The target is a DUF2267 domain-containing protein from Actinomycetes.

Target sequence: MATLQETLLAPDVRPNVIADGVTLVEEEVSDKGLIIKGAYKTVTAFASGIIHDAVETLLPEMIGKLDPFWADFQAAGGGSFGDYLAKNGEAASEALLAVTDERAKNSERAPIRKAYNAVRPSGVKNVEAALPRLGALIEKYAG

Starting minibinder sequence: NKLEKLRKKLEKLAKKSADPEKFELVVEAFYDIFKDGDDDDSVKDDANLFAFLLIMNNDDDDD

A model of the two together, with the target as the first chain:
Amino acid sequence: MATLQETLLAPDVRPNVIADGVTLVEEEVSDKGLIIKGAYKTVTAFASGIIHDAVETLLPEMIGKLDPFWADFQAAGGGSFGDYLAKNGEAASEALLAVTDERAKNSERAPIRKAYNAVRPSGVKNVEAALPRLGALIEKYAG
Amino acid sequence: NKLEKLRKKLEKLAKKSADPEKFELVVEAFYDIFKDGDDDDSVKDDANLFAFLLIMNNDDDDD
Repeated sequence: MATLQETLLAPDVRPNVIADGVTLVEEEVSDKGLIIKGAYKTVTAFASGIIHDAVETLLPEMIGKLDPFWADFQAAGGGSFGDYLAKNGEAASEALLAVTDERAKNSERAPIRKAYNAVRPSGVKNVEAALPRLGALIEKYAG
Repeated sequence: NKLEKLRKKLEKLAKKSADPEKFELVVEAFYDIFKDGDDDDSVKDDANLFAFLLIMNNDDDDD
């Protein structure tokens, strides 16, 4: 049985997965309040490719973190993967945040590490909120 | 310059946020990444992390 990375990141599938990942981010931002939407617009106007580049870099690693969840979901049978991830939301979110934890740890810029540490405690809830859409994205290609 | 204008705009948003101190740390990180105009791998890596931080930041007044 192929891993999620092997399935979703195959050369003929990967561009579609990345594009869908950008759409997922935009949909999540559409659910935020005016302050976050304003900041998103300001940053993307300054660095137009910043979201695409972040998705292209981070989503593959995050997909890999969900392999054990996918395997357990298939063994349990029934339902949708998005709902399965949401039921296991804290564990799934912590697995995804391990990717960004490592990147923050490796950053040589103290302001980045400081901002990451300040945001991370609330970040679990925001990552949990995205799990239904992320699970649907994964199931679209792996299911 | 362009970066300074955007930093000031982000700082205005931070002051209106539910947690201005937290949001201002995110703005400081943004400025530090881009202030020197470099485009090396460390800038790209940190910009990717910053983009994640921006989305993950929950500064609305909802619980």

Every structure and outcome described here comes from computer prediction, and none has been measured.

Problem: Do the binder swaps Asp32→Glu and Ile33→Tyr improve the predicted fit with the target?

Solution: No, predicted binding worsens, and the starting design remains the running best. In the binder's second helix, Glu32 still touches target Arg109 and Pro111 but lacks Asp32's salt bridge to the arginine. Tyr33 gives up isoleucine's hydrophobic contact with target Ile112 and only grazes Ile50 and Arg109. Either swap could be responsible.

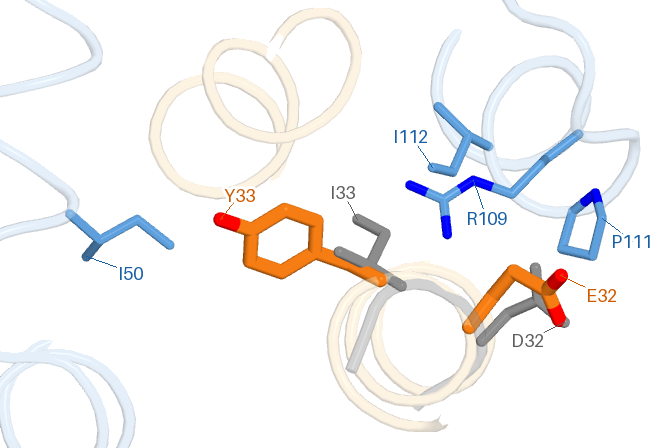
Asp32→Glu and Ile33→Tyr beside target Ile50, Arg109, Pro111 and Ile112, with old side chains gray, new ones orange and target residues blue. Throughout, dashed lines are the polar contacts of just the one model drawn; some don't hold up in repeat predictions, and the text doesn't count them.

Problem: Explain whether the Phe23→Met variant gains or loses predicted affinity compared with the running best.

Solution: It gains predicted affinity and becomes the running best. Phe23, in the second helix, touches target Ile35, Ile36 and Ala39, whereas Met23 keeps only Ile36. Meanwhile binder Phe30 reaches target Val43, and binder Phe50 trades target Ile50 for Ile112. The flexible methionine may let the surrounding hydrophobic surfaces settle together more comfortably.

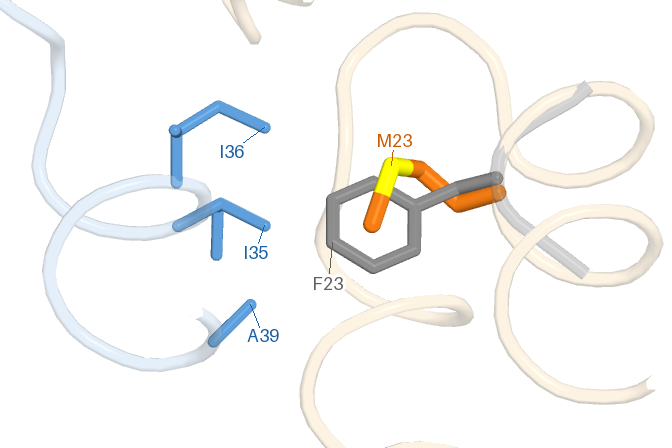
Phe23→Met beside target Ile35, Ile36 and Ala39.

Problem: Would you expect Asp46→Asn with Asn58→His to hold the target more firmly than the running best does?

Solution: No, the predicted hold is far weaker, and both swaps are dropped. Asp46, in the third helix, hydrogen-bonds to target Ser107 and forms a salt bridge with Arg109. Neutral asparagine keeps the hydrogen bond but cannot pair charges, a likely cost. Loop residue 58 also moves from target Lys32 to Asn126 and may share the blame.

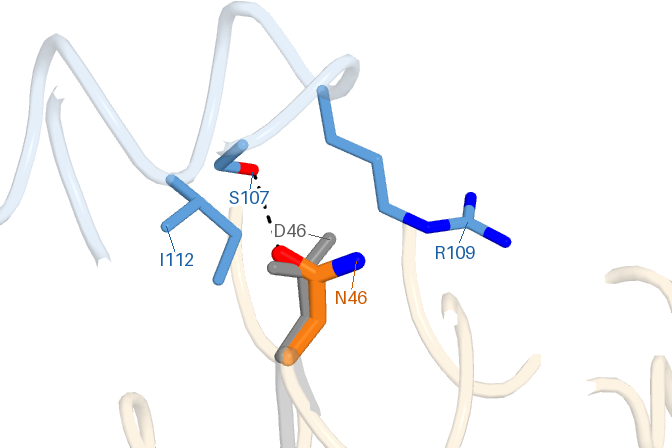
Asp46→Asn beside target Ser107, Arg109 and Ile112.

Problem: How does the Ala29→Ser variant stack up against the running best on predicted binding?

Solution: Roughly level, so Ala29 stays. Both side chains sit against target Pro111 and Ile112 from the second helix. Serine is only slightly larger than alanine, which probably lets it fit the same space.

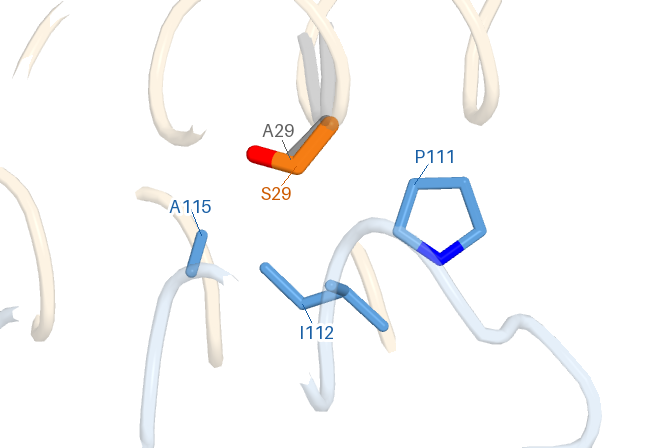
Ala29→Ser beside target Pro111, Ile112 and Ala115.

Problem: Is the variant with Phe52→Leu and Asp59→Ser predicted to strengthen or weaken binding?

Solution: It is predicted to weaken it and is set aside. Phe52, in the third helix, nestles among target Leu58, Met62, Leu97 and Thr100, of which the smaller leucine reaches only Thr100. In the binder's loop, Asp59 hydrogen-bonds to the backbone of target Gly33, Leu34 and Ile35, while serine makes no lasting contact. Both losses plausibly matter, but their effects cannot be separated.

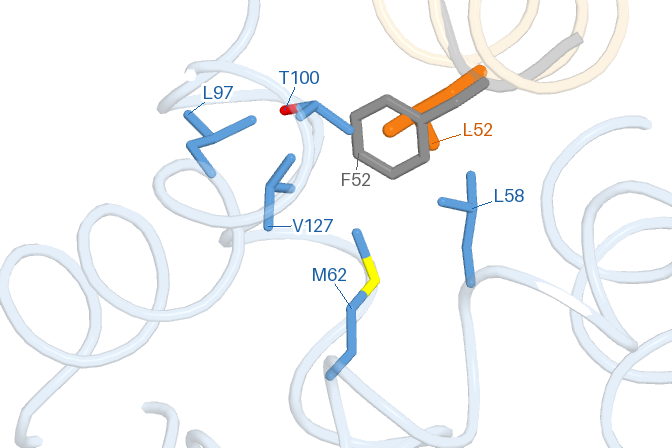
Phe52→Leu beside target Leu58, Met62, Leu97, Thr100 and Val127.

Problem: Does Asp46→Leu improve complementarity at the modelled interface?

Solution: No, predicted binding worsens, and Asp46 stays. Leucine finds target Ile50 but loses the hydrogen bond to Ser107 and the salt bridge with Arg109. Binder Ser42 also loses its backbone hydrogen bond to that arginine. Because this swap comes alone, it suggests more directly that aspartate's polar links are worth more here than a new hydrophobic contact.

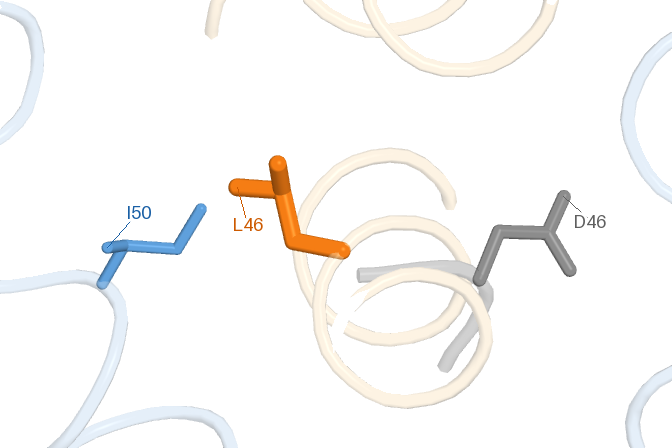
Asp46→Leu beside target Ile50, with the old binder laid onto the new pose.

Problem: Explain whether the variant with Ala51→Pro and Asn57→Phe gains or loses predicted affinity.

Solution: It loses predicted affinity, so neither swap is kept. Binder position 51 shifts from target Ile50 to Ile51 and Ala54, and proline, lacking a backbone amide hydrogen, may distort the third helix. Nearby binder Leu49 loses target Ile112 and Tyr116. In the loop, Phe57 retains target Lys32 and Ile36 but loses Val119, so it may contribute too.

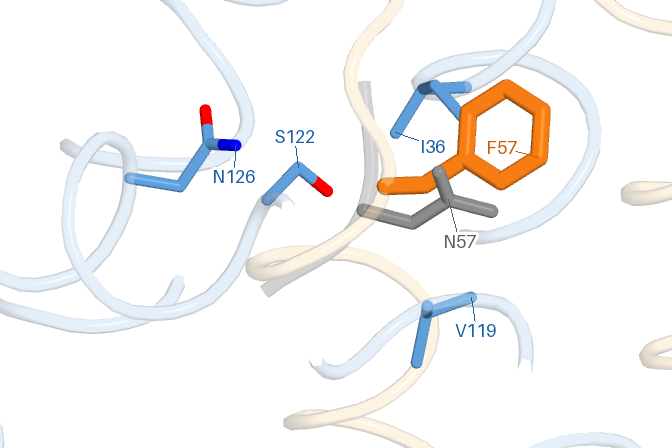
Asn57→Phe beside target Ile36, Val119, Ser122 and Asn126.

Problem: Do you think Leu54→Tyr leaves the target more firmly bound in the prediction?

Solution: No, it is predicted to be less firmly bound, and Leu54 stays. This third-helix leucine lies against target Ala39, Tyr40 and Val43. Tyrosine exchanges Tyr40 for Ile36, while binder Phe50 and Leu53 lose target Ile112 and Ala115, respectively. The larger, more polar ring may disturb its neighbours' fit.

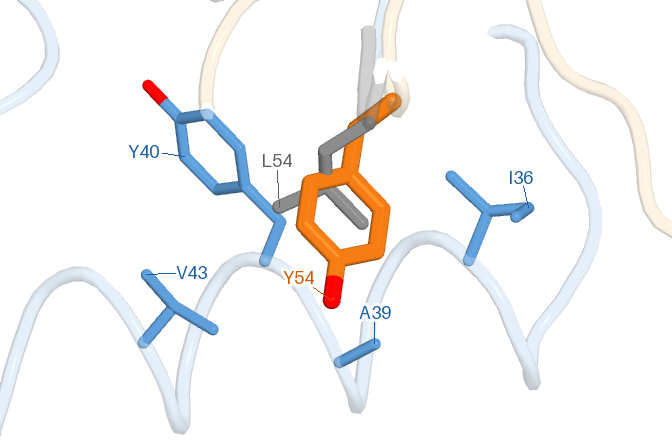
Leu54→Tyr beside target Ile36, Ala39, Tyr40 and Val43.

Problem: How does the variant with Leu25→Lys and Asn58→Asp compare with the running best on computed binding?

Solution: About even, and the running best stands. In the second helix, Lys25 touches target Ala115 as leucine does, probably through its hydrocarbon stem. In the loop, Asn58 rests against target Lys32, whereas Asp58 merely brushes Lys32, Ile36 and Asn126. The hydrogen bond from binder Lys22 to target Ser122 disappears without evident cost.

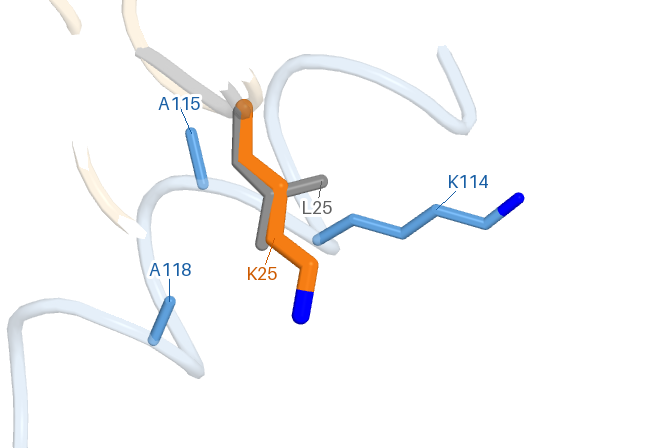
Leu25→Lys beside target Lys114, Ala115 and Ala118.

Problem: Is the Leu53→Ile variant predicted to strengthen or weaken binding?

Solution: Neither; predicted binding stays about the same, and Leu53 is retained. Isoleucine preserves this third-helix position's contacts with target Ala115, Tyr116 and Val119 and adds Ile112. The patch seems to accept either shape of an equally sized hydrophobic side chain.

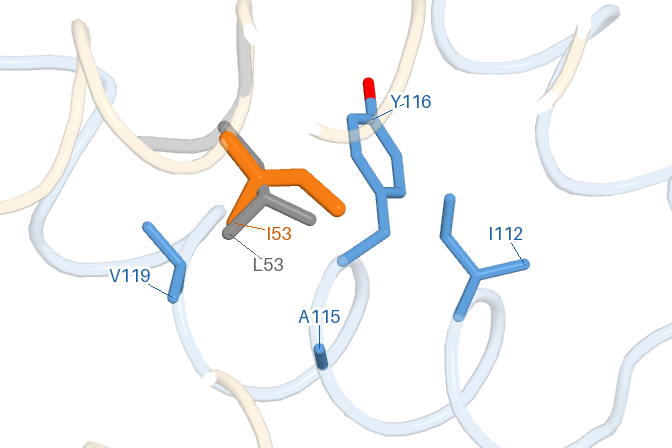
Leu53→Ile beside target Ile112, Ala115, Tyr116 and Val119.

Problem: Do Leu6→Met and Asn57→Ile improve complementarity at the modelled interface?

Solution: Yes, predicted binding improves, and both join Met23 in the running best. Met6, in the first helix, keeps leucine's partners, target Thr42 and Phe46. In the loop, Ile57 keeps the backbone hydrogen bond to target Lys32 and the contacts with Ile36 and Val119. Isoleucine may suit those hydrophobic neighbours better than polar asparagine or bulky phenylalanine, but neither swap can be credited alone.

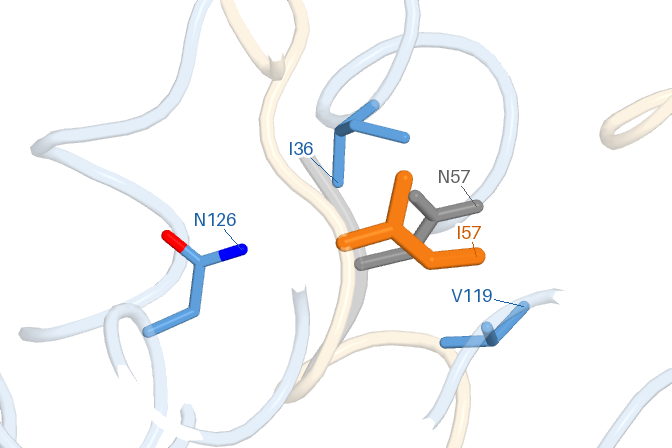
Asn57→Ile beside target Ile36, Val119 and Asn126.

Problem: Explain whether the binder gains or loses predicted affinity with its own Val43→Ala swap.

Solution: Neither; predicted affinity is conserved, and valine stays. Both side chains only skim target Arg109 from the third helix, so trimming this one probably removes little of value.

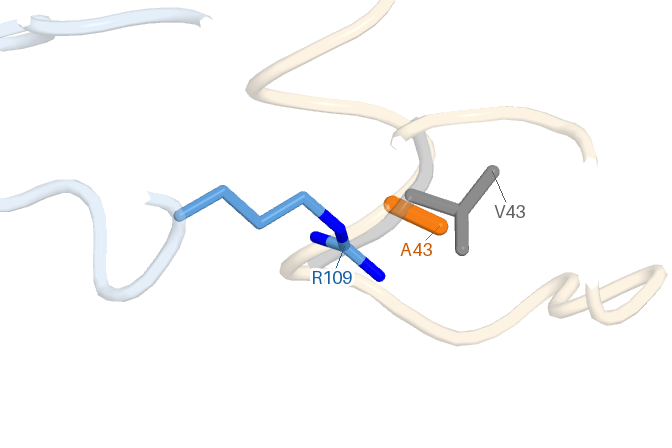
Binder Val43→Ala beside target Arg109.

Problem: Would you expect Asp32→Ser with Asn48→Arg to give a firmer hold than the running best?

Solution: No, the predicted hold is about as firm, and neither is adopted. In the third helix, Arg48 gains a salt bridge with target Asp53 and keeps a hydrogen bond to Thr57, but loses asparagine's bond to the Ala54 backbone. Binder Asp32 by now only leans on target Pro111; serine preserves that contact and adds a backbone hydrogen bond to Arg109. The gains and losses may balance.

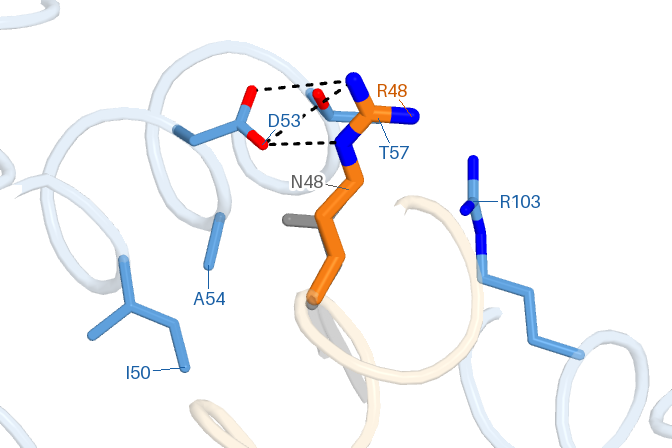
Asn48→Arg beside target Ile50, Asp53, Ala54, Thr57 and Arg103.

Problem: How does Asn48→Arg alone stack up against the running best on predicted binding?

Solution: Roughly level, so Asn48 stays. Again a salt bridge with target Asp53 replaces the hydrogen bond to the Ala54 backbone, apparently an even trade. Comparison with the previous variant suggests that Asp32→Ser also makes little difference.

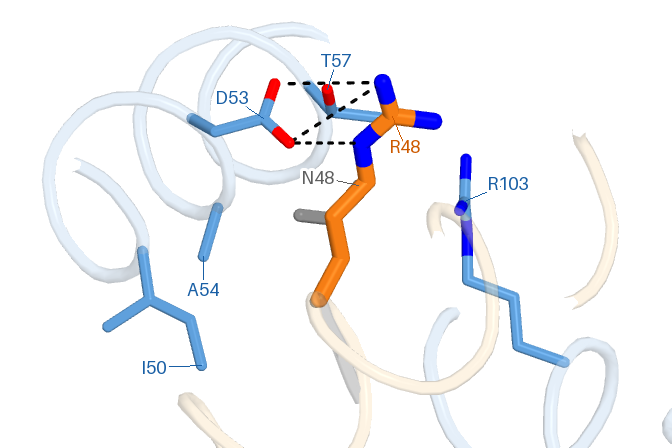
Asn48→Arg alone, beside target Asp53, Ala54 and Thr57.

Problem: Is the Asp45→Glu variant predicted to strengthen or weaken binding?

Solution: Neither; predicted binding hardly moves, and Asp45 remains. Neither side chain makes a lasting target contact from this third-helix position, and the charge is preserved, which probably explains the indifference.

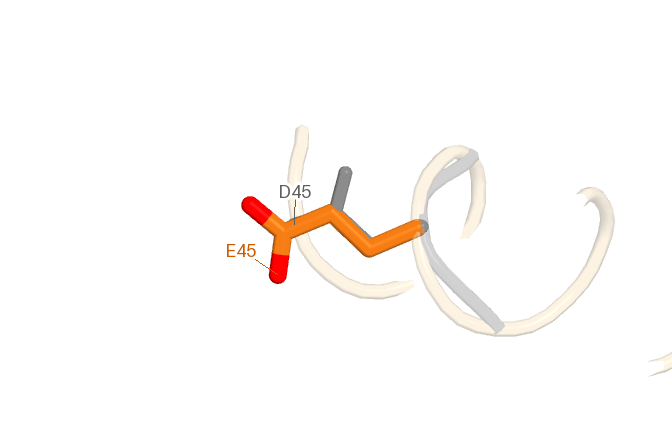
Asp45→Glu, with no target residue close enough to be drawn.

Problem: Does Ala29→Lys improve the predicted fit with the target?

Solution: No, predicted binding worsens sharply, and Ala29 stays. Lysine keeps target Pro111 but trades Ile112 for Ala115. Binder Asp32 loses Pro111, and binder Ser42 loses a hydrogen bond to target Arg109. Since serine is tolerated here, the long, charged side chain probably disrupts a closely fitting spot.

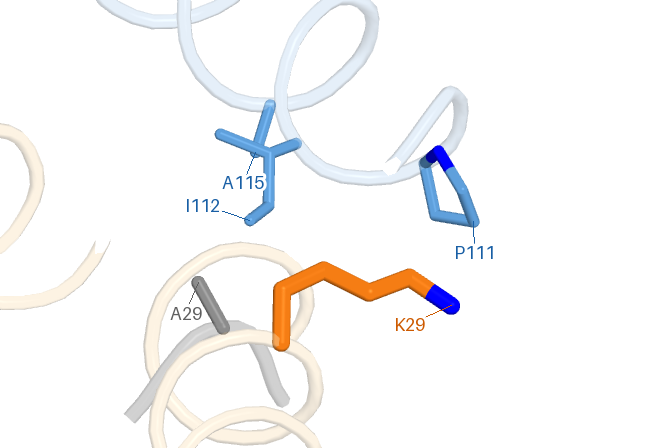
Ala29→Lys beside target Pro111, Ile112 and Ala115.

Problem: Explain whether the variant with Leu3→Asn and Asp46→Asn gains or loses predicted affinity.

Solution: It loses a great deal of predicted affinity and is discarded. Asn46 again forfeits the salt bridge with target Arg109, and binder Ser42 loses its hydrogen bonds to that arginine. In the first helix, Asn3 still meets target Phe46 but offers the ring a polar partner. That may add to the damage, though the recurring losses at binder position 46 point toward its missing charge.

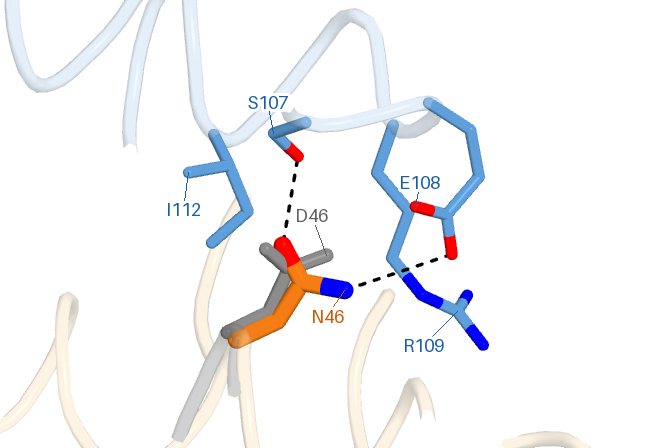
Asp46→Asn beside target Ser107, Glu108, Arg109 and Ile112.

Problem: Do you expect Phe30→Trp to leave the target more firmly bound than the running best does?

Solution: No, the predicted hold is weaker, so Phe30 stays. From the second helix, phenylalanine touches target Val43 and Phe46. Tryptophan keeps Val43 but leaves Phe46 for Ile50, suggesting that the smaller ring better matches this aromatic neighbour.

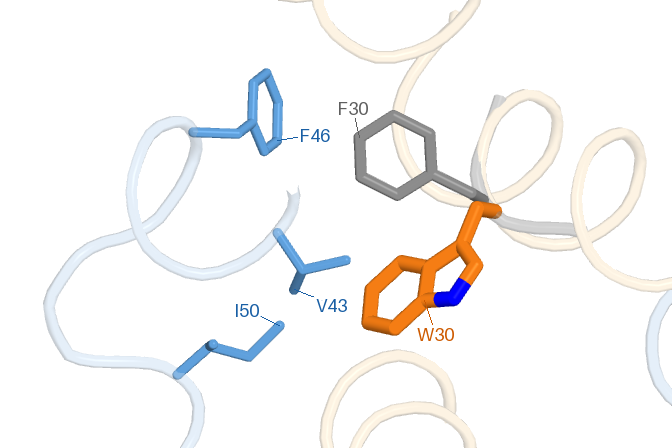
Phe30→Trp beside target Val43, Phe46 and Ile50.

Problem: How does the Ala29→Leu variant compare with the running best on predicted binding?

Solution: Far behind it, and Ala29 is kept. Leucine still touches target Pro111 and Ile112, but binder Ser42 loses its hydrogen bonds to target Arg109. With uncharged leucine and charged lysine both costly, and serine tolerated, size is the likeliest problem.

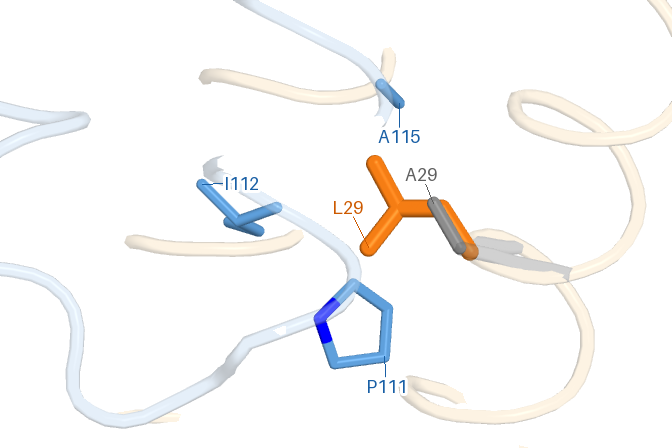
Ala29→Leu beside target Pro111, Ile112 and Ala115.

The best design overall carries Leu6→Met, Phe23→Met and Asn57→Ile. Its predicted binding is far better than the starting design's, and its interface is modelled with confidence.

Final sequence: NKLEKMRKKLEKLAKKSADPEKMELVVEAFYDIFKDGDDDDSVKDDANLFAFLLIMINDDDDD

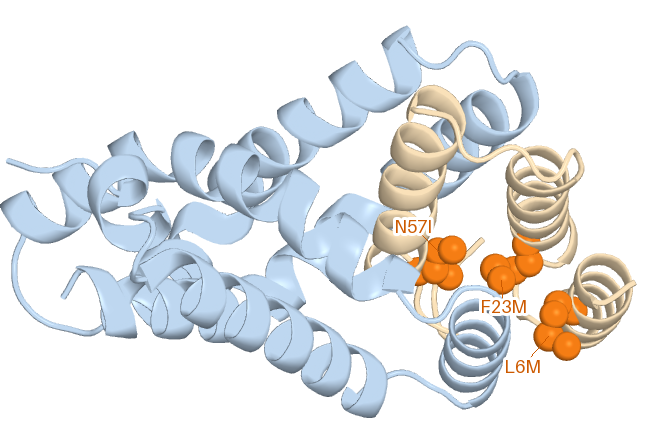
The final complex, with the target pale blue, the binder pale orange, and the side chains from Leu6→Met, Phe23→Met and Asn57→Ile as orange spheres.

The predictions favor a broad hydrophobic face with carefully sized side chains. Binder Phe30 and Leu54 cover the target helix bearing Tyr40, Val43 and Phe46, while Phe52 sits among target Leu58, Met62 and Leu97. Binder Leu49 and Leu53 meet target Tyr116, with isoleucine equally acceptable at 53. Methionine is preferred to phenylalanine at binder position 23, and Met6 and Ile57 are favored as a pair.

They also favor a negatively charged Asp46 on the binder, facing target Ser107 and Arg109 with support from binder Ser42, and a small residue at position 29 against target Pro111 and Ile112. Binder Asp59, bonded to the target backbone around Ile35, looks worth keeping, although its effect is not separated from Phe52's. Binder positions 25, 43, 45 and 48 tolerate the swaps tried without benefiting.

Above all, the predictions argue against bulk at binder position 29 and against removing the charge at 46. They also disfavor tryptophan at 30, tyrosine at 54, and the pairings of Glu32 with Tyr33 and Pro51 with Phe57.